# Side-chain swaps in a minibinder against a phage head-tail adapter protein

The target was a phage head-tail adapter protein from bacteria.

Target sequence: MVNLDIQSIANEIDYYGTSVTVTEILDKTYSDWGDASYSTQNVTKTAFVQVLSQEDELVKEGIFQSGDKIFWFKGNESGIVRGNRIYHDSKWYEIVEVINHDVAGTTFIIEARAKKI

Starting binder sequence: MSKKTLIMLLLALIIFLVDFLQNLDEEEDEEKYEIAKEALEEFSELRKNFKDDDDIEKFAKIVRKLYPLFDEDDEDDVFEFDPERYAGRLAY

In silico complex, binder last:
């Protein structure tokens, strides 16, 4: 069985990756009339960024559009969940799908698929 | 090729091979399993020990070992992997 050095991979993402801002939704409250109110927190995290194009299978299948992004985070990164938002290159993206890539039961990479808002 | 780009390529290949091995039945596809397992081990070591241009040639040799996985009879079902295309999209 291959023994991946998960901490080394995390360190490389932190060293070589690009800073993005993740907006984490902390609390969601409702008024008596059903109006939603949020509290949020902006946290800078490091990611590799993949820009989707017409040639990507996710775009060809109609799931995503050209210009949507996949953000690749270290496996122990917090706050990478559906519904949180990512600010990168002066644009906002909403995380719509999160895939944890595991080896031997431990996540070594988090793939966050995000649609441009 | 920059070191950042090569590290991103190695990580993309490692992700691919981990997923490939998890979905492959070793008993039914023993040859493919062993090829993928050996390549994953070699890429993992290359990633940890990457120092210079000689390691680019090692990378190319390992990639060539993967060619049978995309082999002669699976043209309609072949997963196309293009490291240069991955690197361009991951280089941001």
């Amino acid at each position: 069985m291959v023994n991946l050095d998960i901490q080394s991979i995390a360190n490389e993402i932190d060293y070589y990756g690009t800073s993005v801002t993740v907006t984490e939704i902390l609390d969601k409250t409702y008024s008596d009339w059903g109006d939603a109110s949020y509290s949020t927190q902006n946290v800078t995290k490091t990611a590799f960024v993949q820009v989707l194009s017409q040639e990507d299978e996710l775009v060809k299948e109609g799931i995503f559009q050209s210009g949507d992004k996949i953000f690749w985070f270290k496996g122990n990164e917090s706050g990478i969940v559906r519904g949180n938002r990512i600010y990168h290159d002066s644009k906002w993206y909403e995380i719509v799908e999160v895939i944890n890539h595991d080896v031997a039961g431990t996540t070594f990479i988090i793939e966050a698929r995000a649609k441009k808002i | 090729m920059s070191k950042k780009t090569l590290i991103m390529l190695l990580l993309a290949l490692i992700i691919f091979l981990v997923d490939f091995l998890q979905n492959l039945d070793e008993e039914e596809d023993e040859e493919k399993y062993e090829i993928a397992k050996e390549a994953l081990e070699e890429f993992s070591e290359l990633r940890k020990n990457f120092k210079d241009d000689d390691d680019i040639e090692k990378f190319a040799k390992i990639v060539r070992k993967l060619y049978p996985l995309f082999d002669e009879d699976d043209e309609d079902d072949v997963f196309e992997f293009d490291p240069e295309r991955y690197a361009g999209r991951l280089a941001y």

All structures and binding outcomes described here were computed predictions, not measurements.

## 1. S44K+L90A

Binder Ser44, in helix 2, grazed target Leu4, while the binder's loop residue Leu90 rested against target Gln50 and Trp72. The variant's predicted affinity decreased, and the starting design stayed the running best. No reliable binding mode emerged, and the effects of adding a charge and trimming a hydrophobic side chain could not be separated.

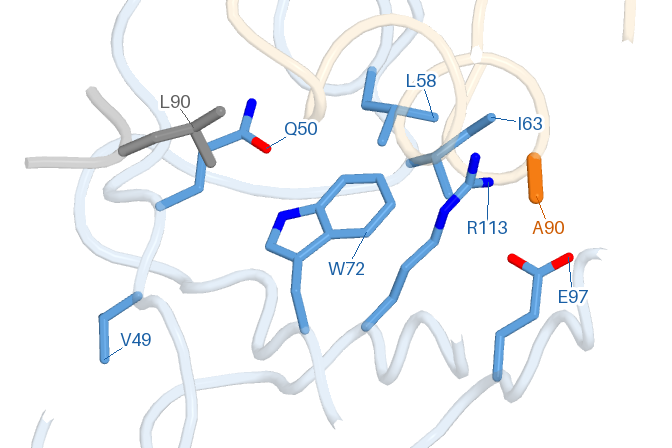
L90A overlaid on the earlier pose, with the old side chain gray, the new one orange and target residues, including Gln50 and Trp72, blue. Each close-up shows one of several predicted models, with close polar atoms joined by dashes; some don't hold up in repeat predictions, and the text doesn't count them.

## 2. S44N

Binder Ser44, only just within reach of target Leu4, was swapped alone. In the model, S44N seemed to favor complex formation, and it was carried forward. Asn44 packed against target Leu4, suggesting that the larger neutral side chain filled a gap. Elsewhere, binder Lys4 gained a hydrogen bond to target Thr18, and binder Leu90 left target Gln50.

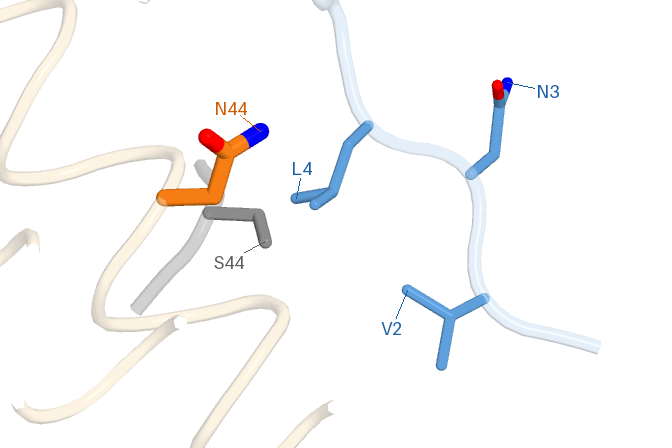
S44N beside target Val2, Asn3 and Leu4.

## 3. I15W+Q22R+R47S+R89H

In binder helix 1, Ile15 contacted target Trp72, His101, Phe108 and Ile109, and Gln22 hydrogen-bonded to the target's Asp102 backbone. Binder Arg47 (helix 2) formed a salt bridge with target Glu12, as binder Arg89 (loop) did with target Glu55 and Asp56. In predicted binding, the combination was a large step backward. The binder could not be placed with confidence. Tryptophan may have overfilled its site, and losing the two salt-bridging arginines probably added to the cost.

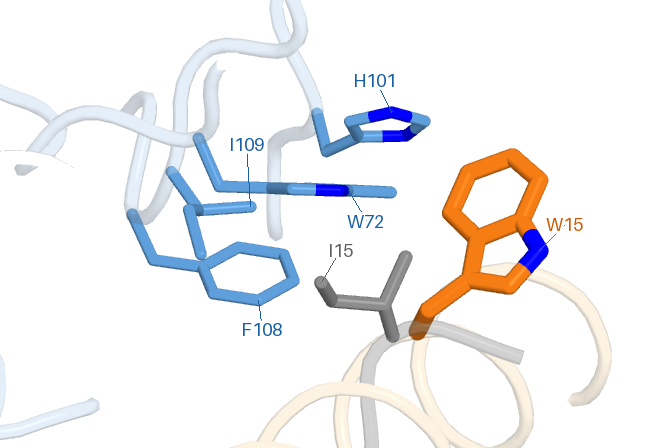
I15W among target Trp72, His101, Phe108 and Ile109.

## 4. K4T+L11R+Y86A+L90R

In binder helix 1, Lys4 hydrogen-bonded to target Thr18 and the Tyr16 backbone, and Leu11 lay against target Ile9 and Phe48. Binder Tyr86 and Leu90 made only glancing contacts. Predicted affinity decreased sharply, and the complex had no dependable geometry. A charged arginine at the hydrophobic site of binder Leu11 was a plausible cause, although it was not tested alone.

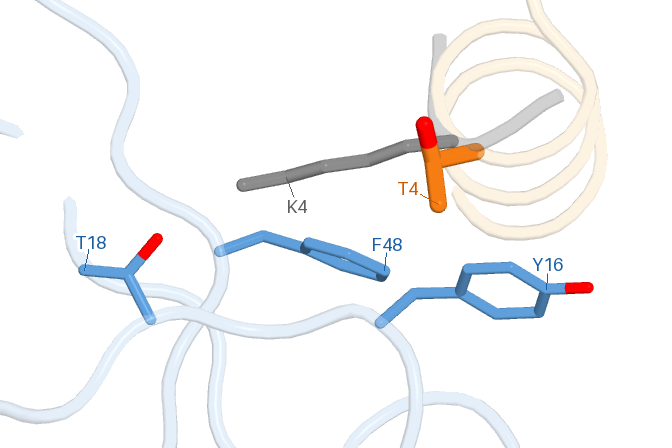
K4T overlaid on the earlier pose, with target Tyr16, Thr18 and Phe48.

## 5. K4M+L11I+D19H+R89H

Binder Lys4, Leu11 and Arg89 were swapped again, together with Asp19 of helix 1, which hydrogen-bonded to target His101. Relative to the running best, the set was predicted to disfavor complex formation. Binder Met4 kept only its packing against target Tyr16, and binder Ile11 met target Phe48 and Ile109. Binder His19 had no lasting partner, and His89 touched target Val51 without salt bridges. The lost polar interactions probably contributed to the decline.

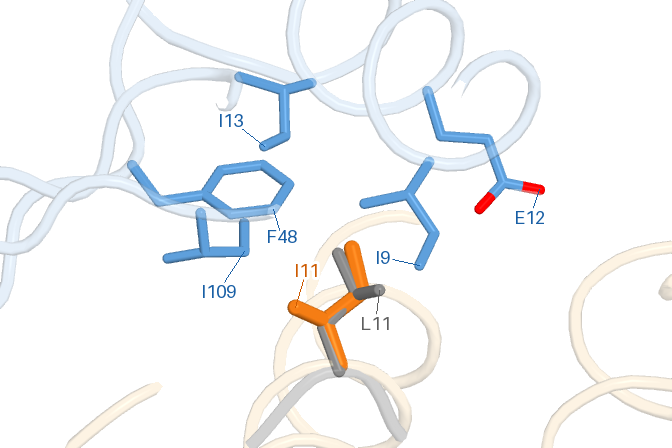
L11I near target Ile9, Phe48 and Ile109.

## 6. I14Y+R47F

Binder Ile14, in helix 1, touched target Leu4. Binder Arg47 hydrogen-bonded to target Ser8, lay along Ile9 and paired with Glu12. In modelled binding, the pair was a step backward. Binder Tyr14 reached target Leu4, Ile9 and Phe108, while binder Phe47 still covered target Ile9 and Glu12. The added packing apparently failed to offset the loss of arginine's polar bonds and of the hydrogen bond from binder Asp19 to target His101.

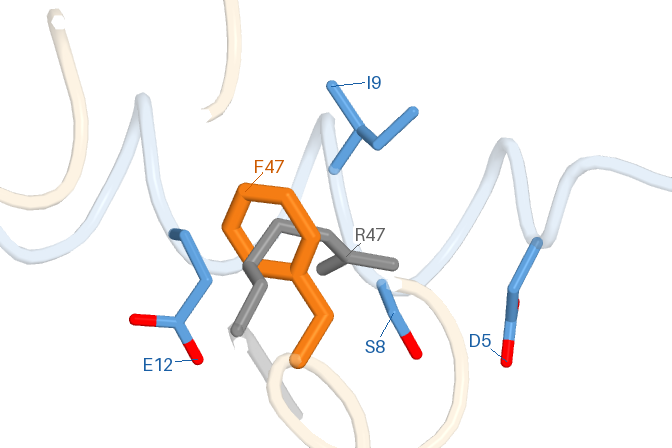
R47F beside target Ser8, Ile9 and Glu12.

## 7. M8Q

Binder Met8, in helix 1, leaned on target Phe48. The variant's predicted affinity was about the same, and the swap was not kept. Gln8 made the same contact, suggesting that this site tolerated a polar side chain of similar length.

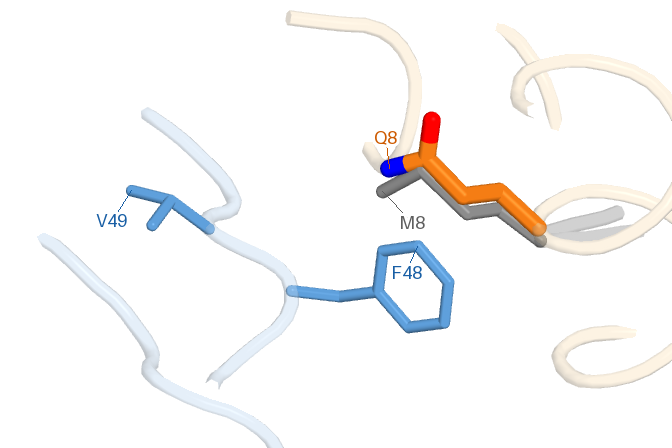
M8Q next to target Phe48 and Val49.

## 8. F81K

Binder Phe81 sat in a loop without persistent target contact. In the model, F81K seemed to leave complex formation unaffected, and it was not adopted. Lys81 also lacked a target partner, which probably explained why so large a chemical change mattered so little.

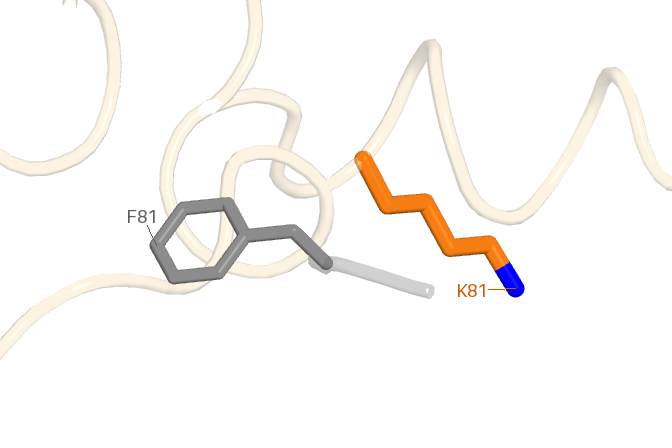
F81K with the old binder overlaid on the new pose and no target residue close enough to draw.

## 9. I7M

Binder Ile7, in helix 1, packed against target Glu12 and Tyr16. In predicted binding, I7M was an improvement and joined the running best. Met7 kept both partners, while binder Glu41, Phe50 and Leu90 gained contacts with target Val2, Tyr16 and Gln50, respectively. The flexible, unbranched side chain may have let the binder settle more closely.

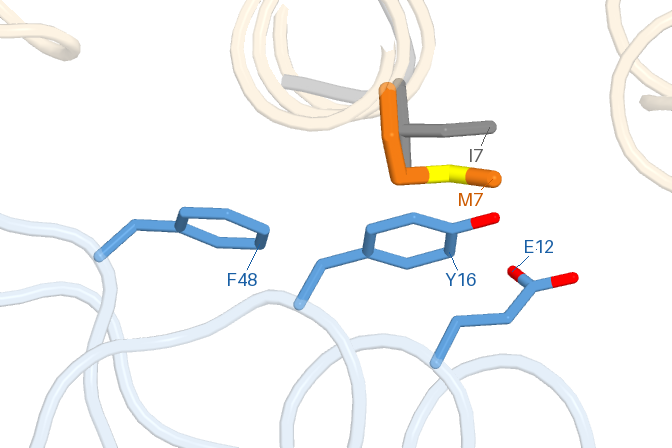
I7M with target Glu12, Tyr16 and Phe48.

## 10. I14K

Binder Ile14 made a hydrophobic contact with target Leu4. The I14K variant's computed affinity fell steeply, and no convincing bound arrangement was found. The likely reason was the cost of stripping water from a charged amine in nonpolar surroundings.

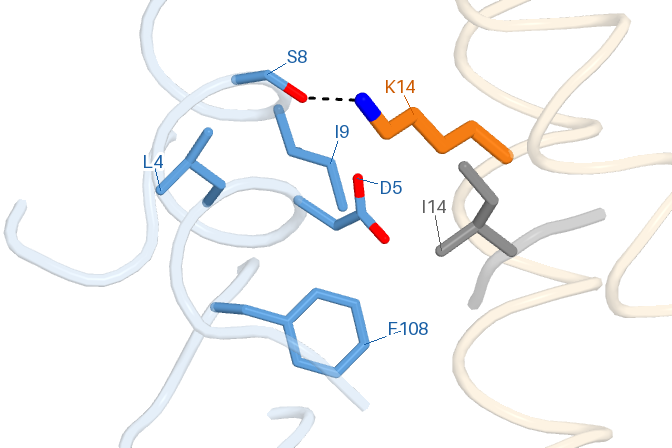
I14K near target Leu4, Ile9 and Phe108.

## 11. Q22N+K37E

Binder Gln22 hydrogen-bonded to the target's Asp102 backbone, and binder Lys37, in helix 2, brushed target Val2. The pair was predicted to favor complex formation, and both swaps were retained. Asn22 preserved the backbone bond, and Glu37 formed another to target Met1, which binder Leu21 now also touched. A better hold on the target's N-terminus may have outweighed the lost salt bridge between binder Arg89 and target Asp56.

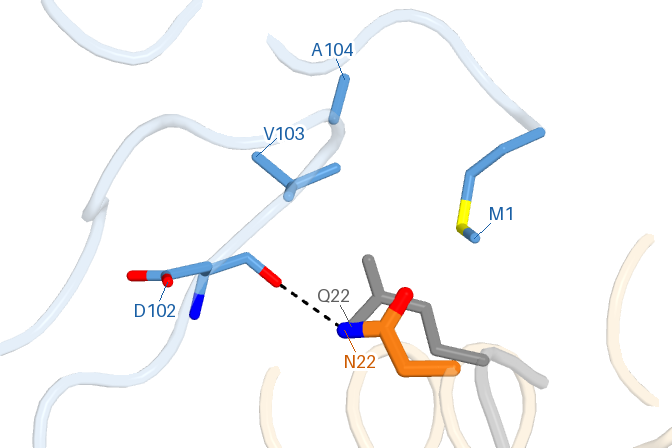
Q22N beside target Met1, Asp102 and Val103.

## 12. M8Q+L10I+A12Q+P83N

Binder Met8 contacted target Phe48, whereas binder Leu10, Ala12 (both helix 1) and Pro83 (helix 4) had no regular target partners. In computed binding, the set was an improvement, and all four swaps were carried forward. Binder Gln8 kept its packing and hydrogen-bonded to the target's Val49 backbone, while binder Gln12 bonded to target Gln50. The other two stayed off the interface. Because M8Q alone had been neutral, Gln12 or the glutamine pair was a plausible but unproven source of the gain.

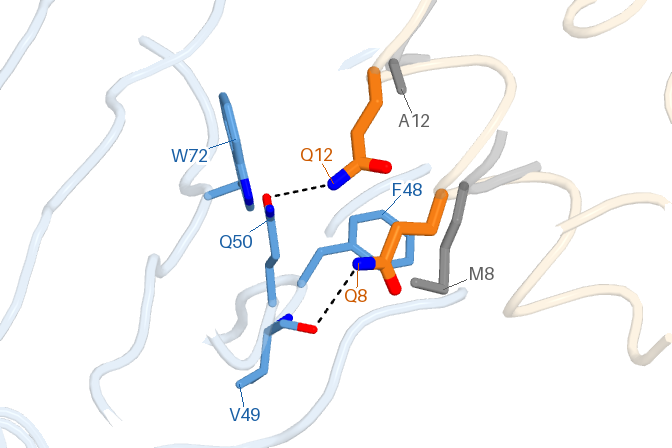
M8Q+A12Q with target Phe48, Val49, Gln50 and Trp72.

## 13. K4N+L40A+R47M+K48P

Binder Lys4 engaged target Tyr16 and Thr18. In binder helix 2, Leu40 covered target Val2, Arg47 held target Ser8, Ile9 and Glu12, and Lys48 skimmed that same glutamate. Predicted affinity decreased greatly. The binder shifted, with its Asn4 moving to target Phe48 and Val49. Binder Ala40 scarcely reached the target, and Met47 touched target Glu12 without a salt bridge. Beyond these lost anchors, proline may have distorted helix 2.

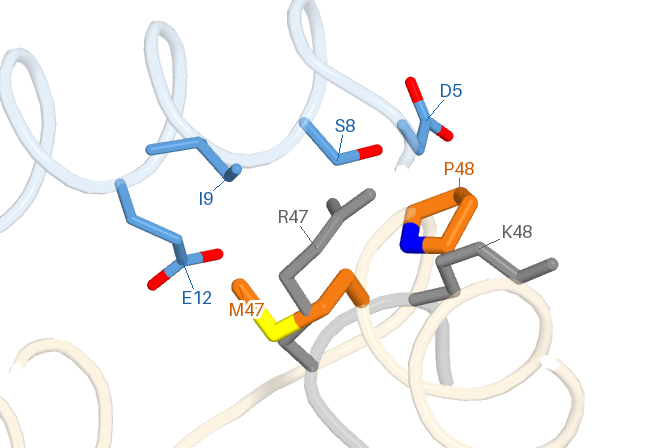
R47M+K48P near target Asp5, Ser8, Ile9 and Glu12.

## 14. Q8M+L11A+I15A+V18T

Binder Gln8 contacted target Phe48 and Val49. Binder Leu11, Ile15 and Val18 formed a hydrophobic stripe along helix 1, facing target residues including Phe48, Trp72, Val103 and Phe108. In the model, the set seemed to strongly disfavor complex formation. The binder's position was uncertain, probably because smaller or more polar side chains no longer filled the hydrophobic center of the interface.

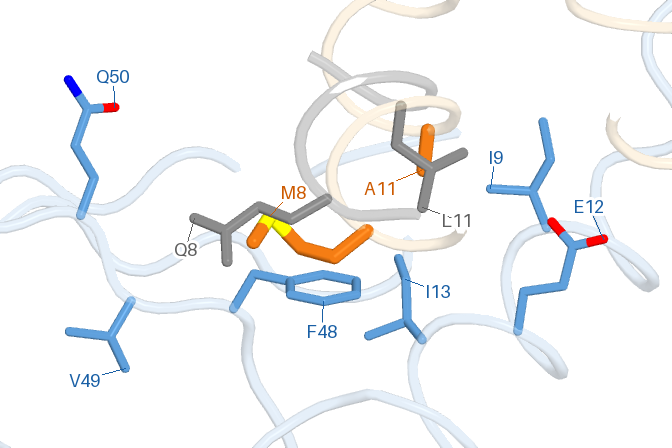
Q8M+L11A overlaid on the earlier pose, with target Ile9, Phe48 and Val49.

## 15. M7F+L21Q+E41Q+F50M

Binder Met7 lay against target Glu12 and Tyr16, while binder Leu21, Glu41 and Phe50 touched target Met1, Val2 and Tyr16, respectively. In predicted binding, the combination was an improvement and became the running best. Binder Phe7 added target Ile13 and Phe48 to its partners, and binder Met50 stayed on target Tyr16. Both new glutamines largely withdrew, and binder Gln8 lost its hydrogen bond. The ring's broader packing was therefore the likeliest contributor, though no variant isolated it.

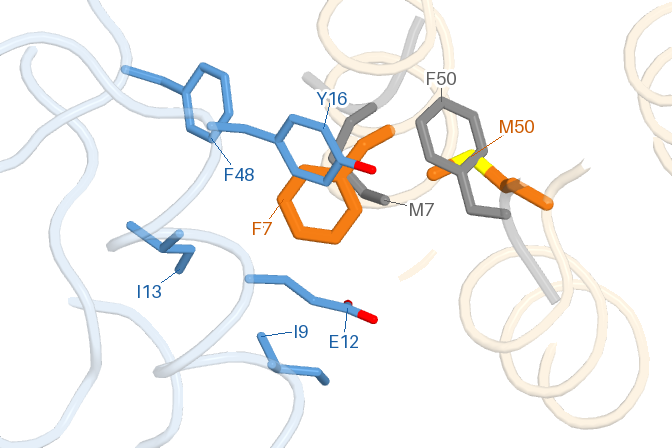
M7F+F50M with target Glu12, Ile13, Tyr16 and Phe48.

## 16. L11I+I15L+E37N+L40Q

Binder Leu11 contacted target Ile13, Phe48 and Ile109, and binder Ile15 occupied the site around target Trp72 and Phe108. Binder Glu37 and Leu40 together held target Met1 and Val2. Predicted affinity decreased sharply, leaving no trustworthy complex to inspect. Altered branching at the center, a weaker hold on the target's N-terminus, or both could have been responsible.

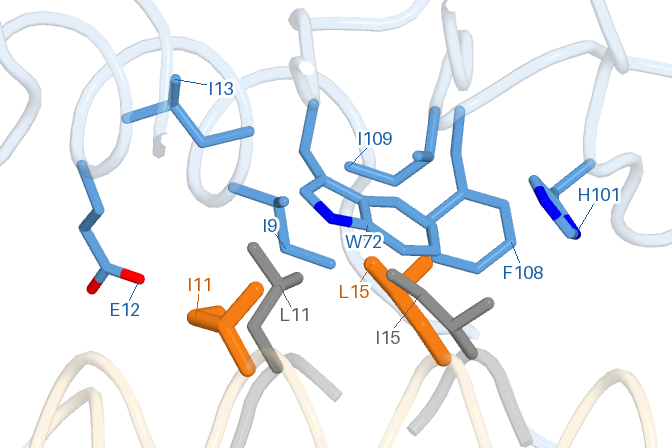
L11I+I15L overlaid on the earlier pose, with target Ile13, Trp72, Phe108 and Ile109.

## The final design and what the predictions favored

The overall best design came from trial 15 and was predicted to bind far better than the start. It carried I7F+M8Q+L10I+A12Q+L21Q+Q22N+K37E+E41Q+S44N+F50M+P83N.

Final sequence: MSKKTLFQLILQLIIFLVDFQNNLDEEEDEEKYEIAEEALQEFNELRKNMKDDDDIEKFAKIVRKLYPLFDEDDEDDVFEFDNERYAGRLAY

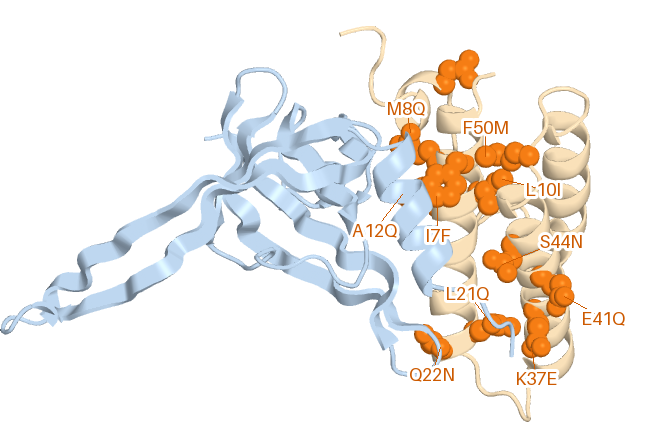
The final complex, with the target pale blue, the binder pale orange and side chains that differ from the start as orange spheres.

The predictions favored a hydrophobic face on binder helix 1, with Phe7, Leu11, Ile14, Ile15 and Val18 covering the target surface around Tyr16, Phe48, Trp72 and Phe108. Polar binder residues bordered this face: Lys4, Asp19 and Asn22 hydrogen-bonded to target Thr18, His101 and the Asp102 backbone, respectively, and glutamines suited binder positions 8 and 12.

On binder helix 2, the preferred arrangement placed Glu37, Leu40 and Asn44 along the target's first four residues, combining packing with hydrogen bonds to the backbone. Binder Arg47 and Lys48 supplied positive charges for target Glu12 and Asp5.

The predictions disfavored lysine at binder position 14. Every variant that altered binder Leu11, Ile15, Lys4, Leu40 or Arg47 also fared worse, although these changes always came with other swaps. The modelled trends thus argued against charging, shrinking or reshaping the hydrophobic center, and against removing its polar anchors.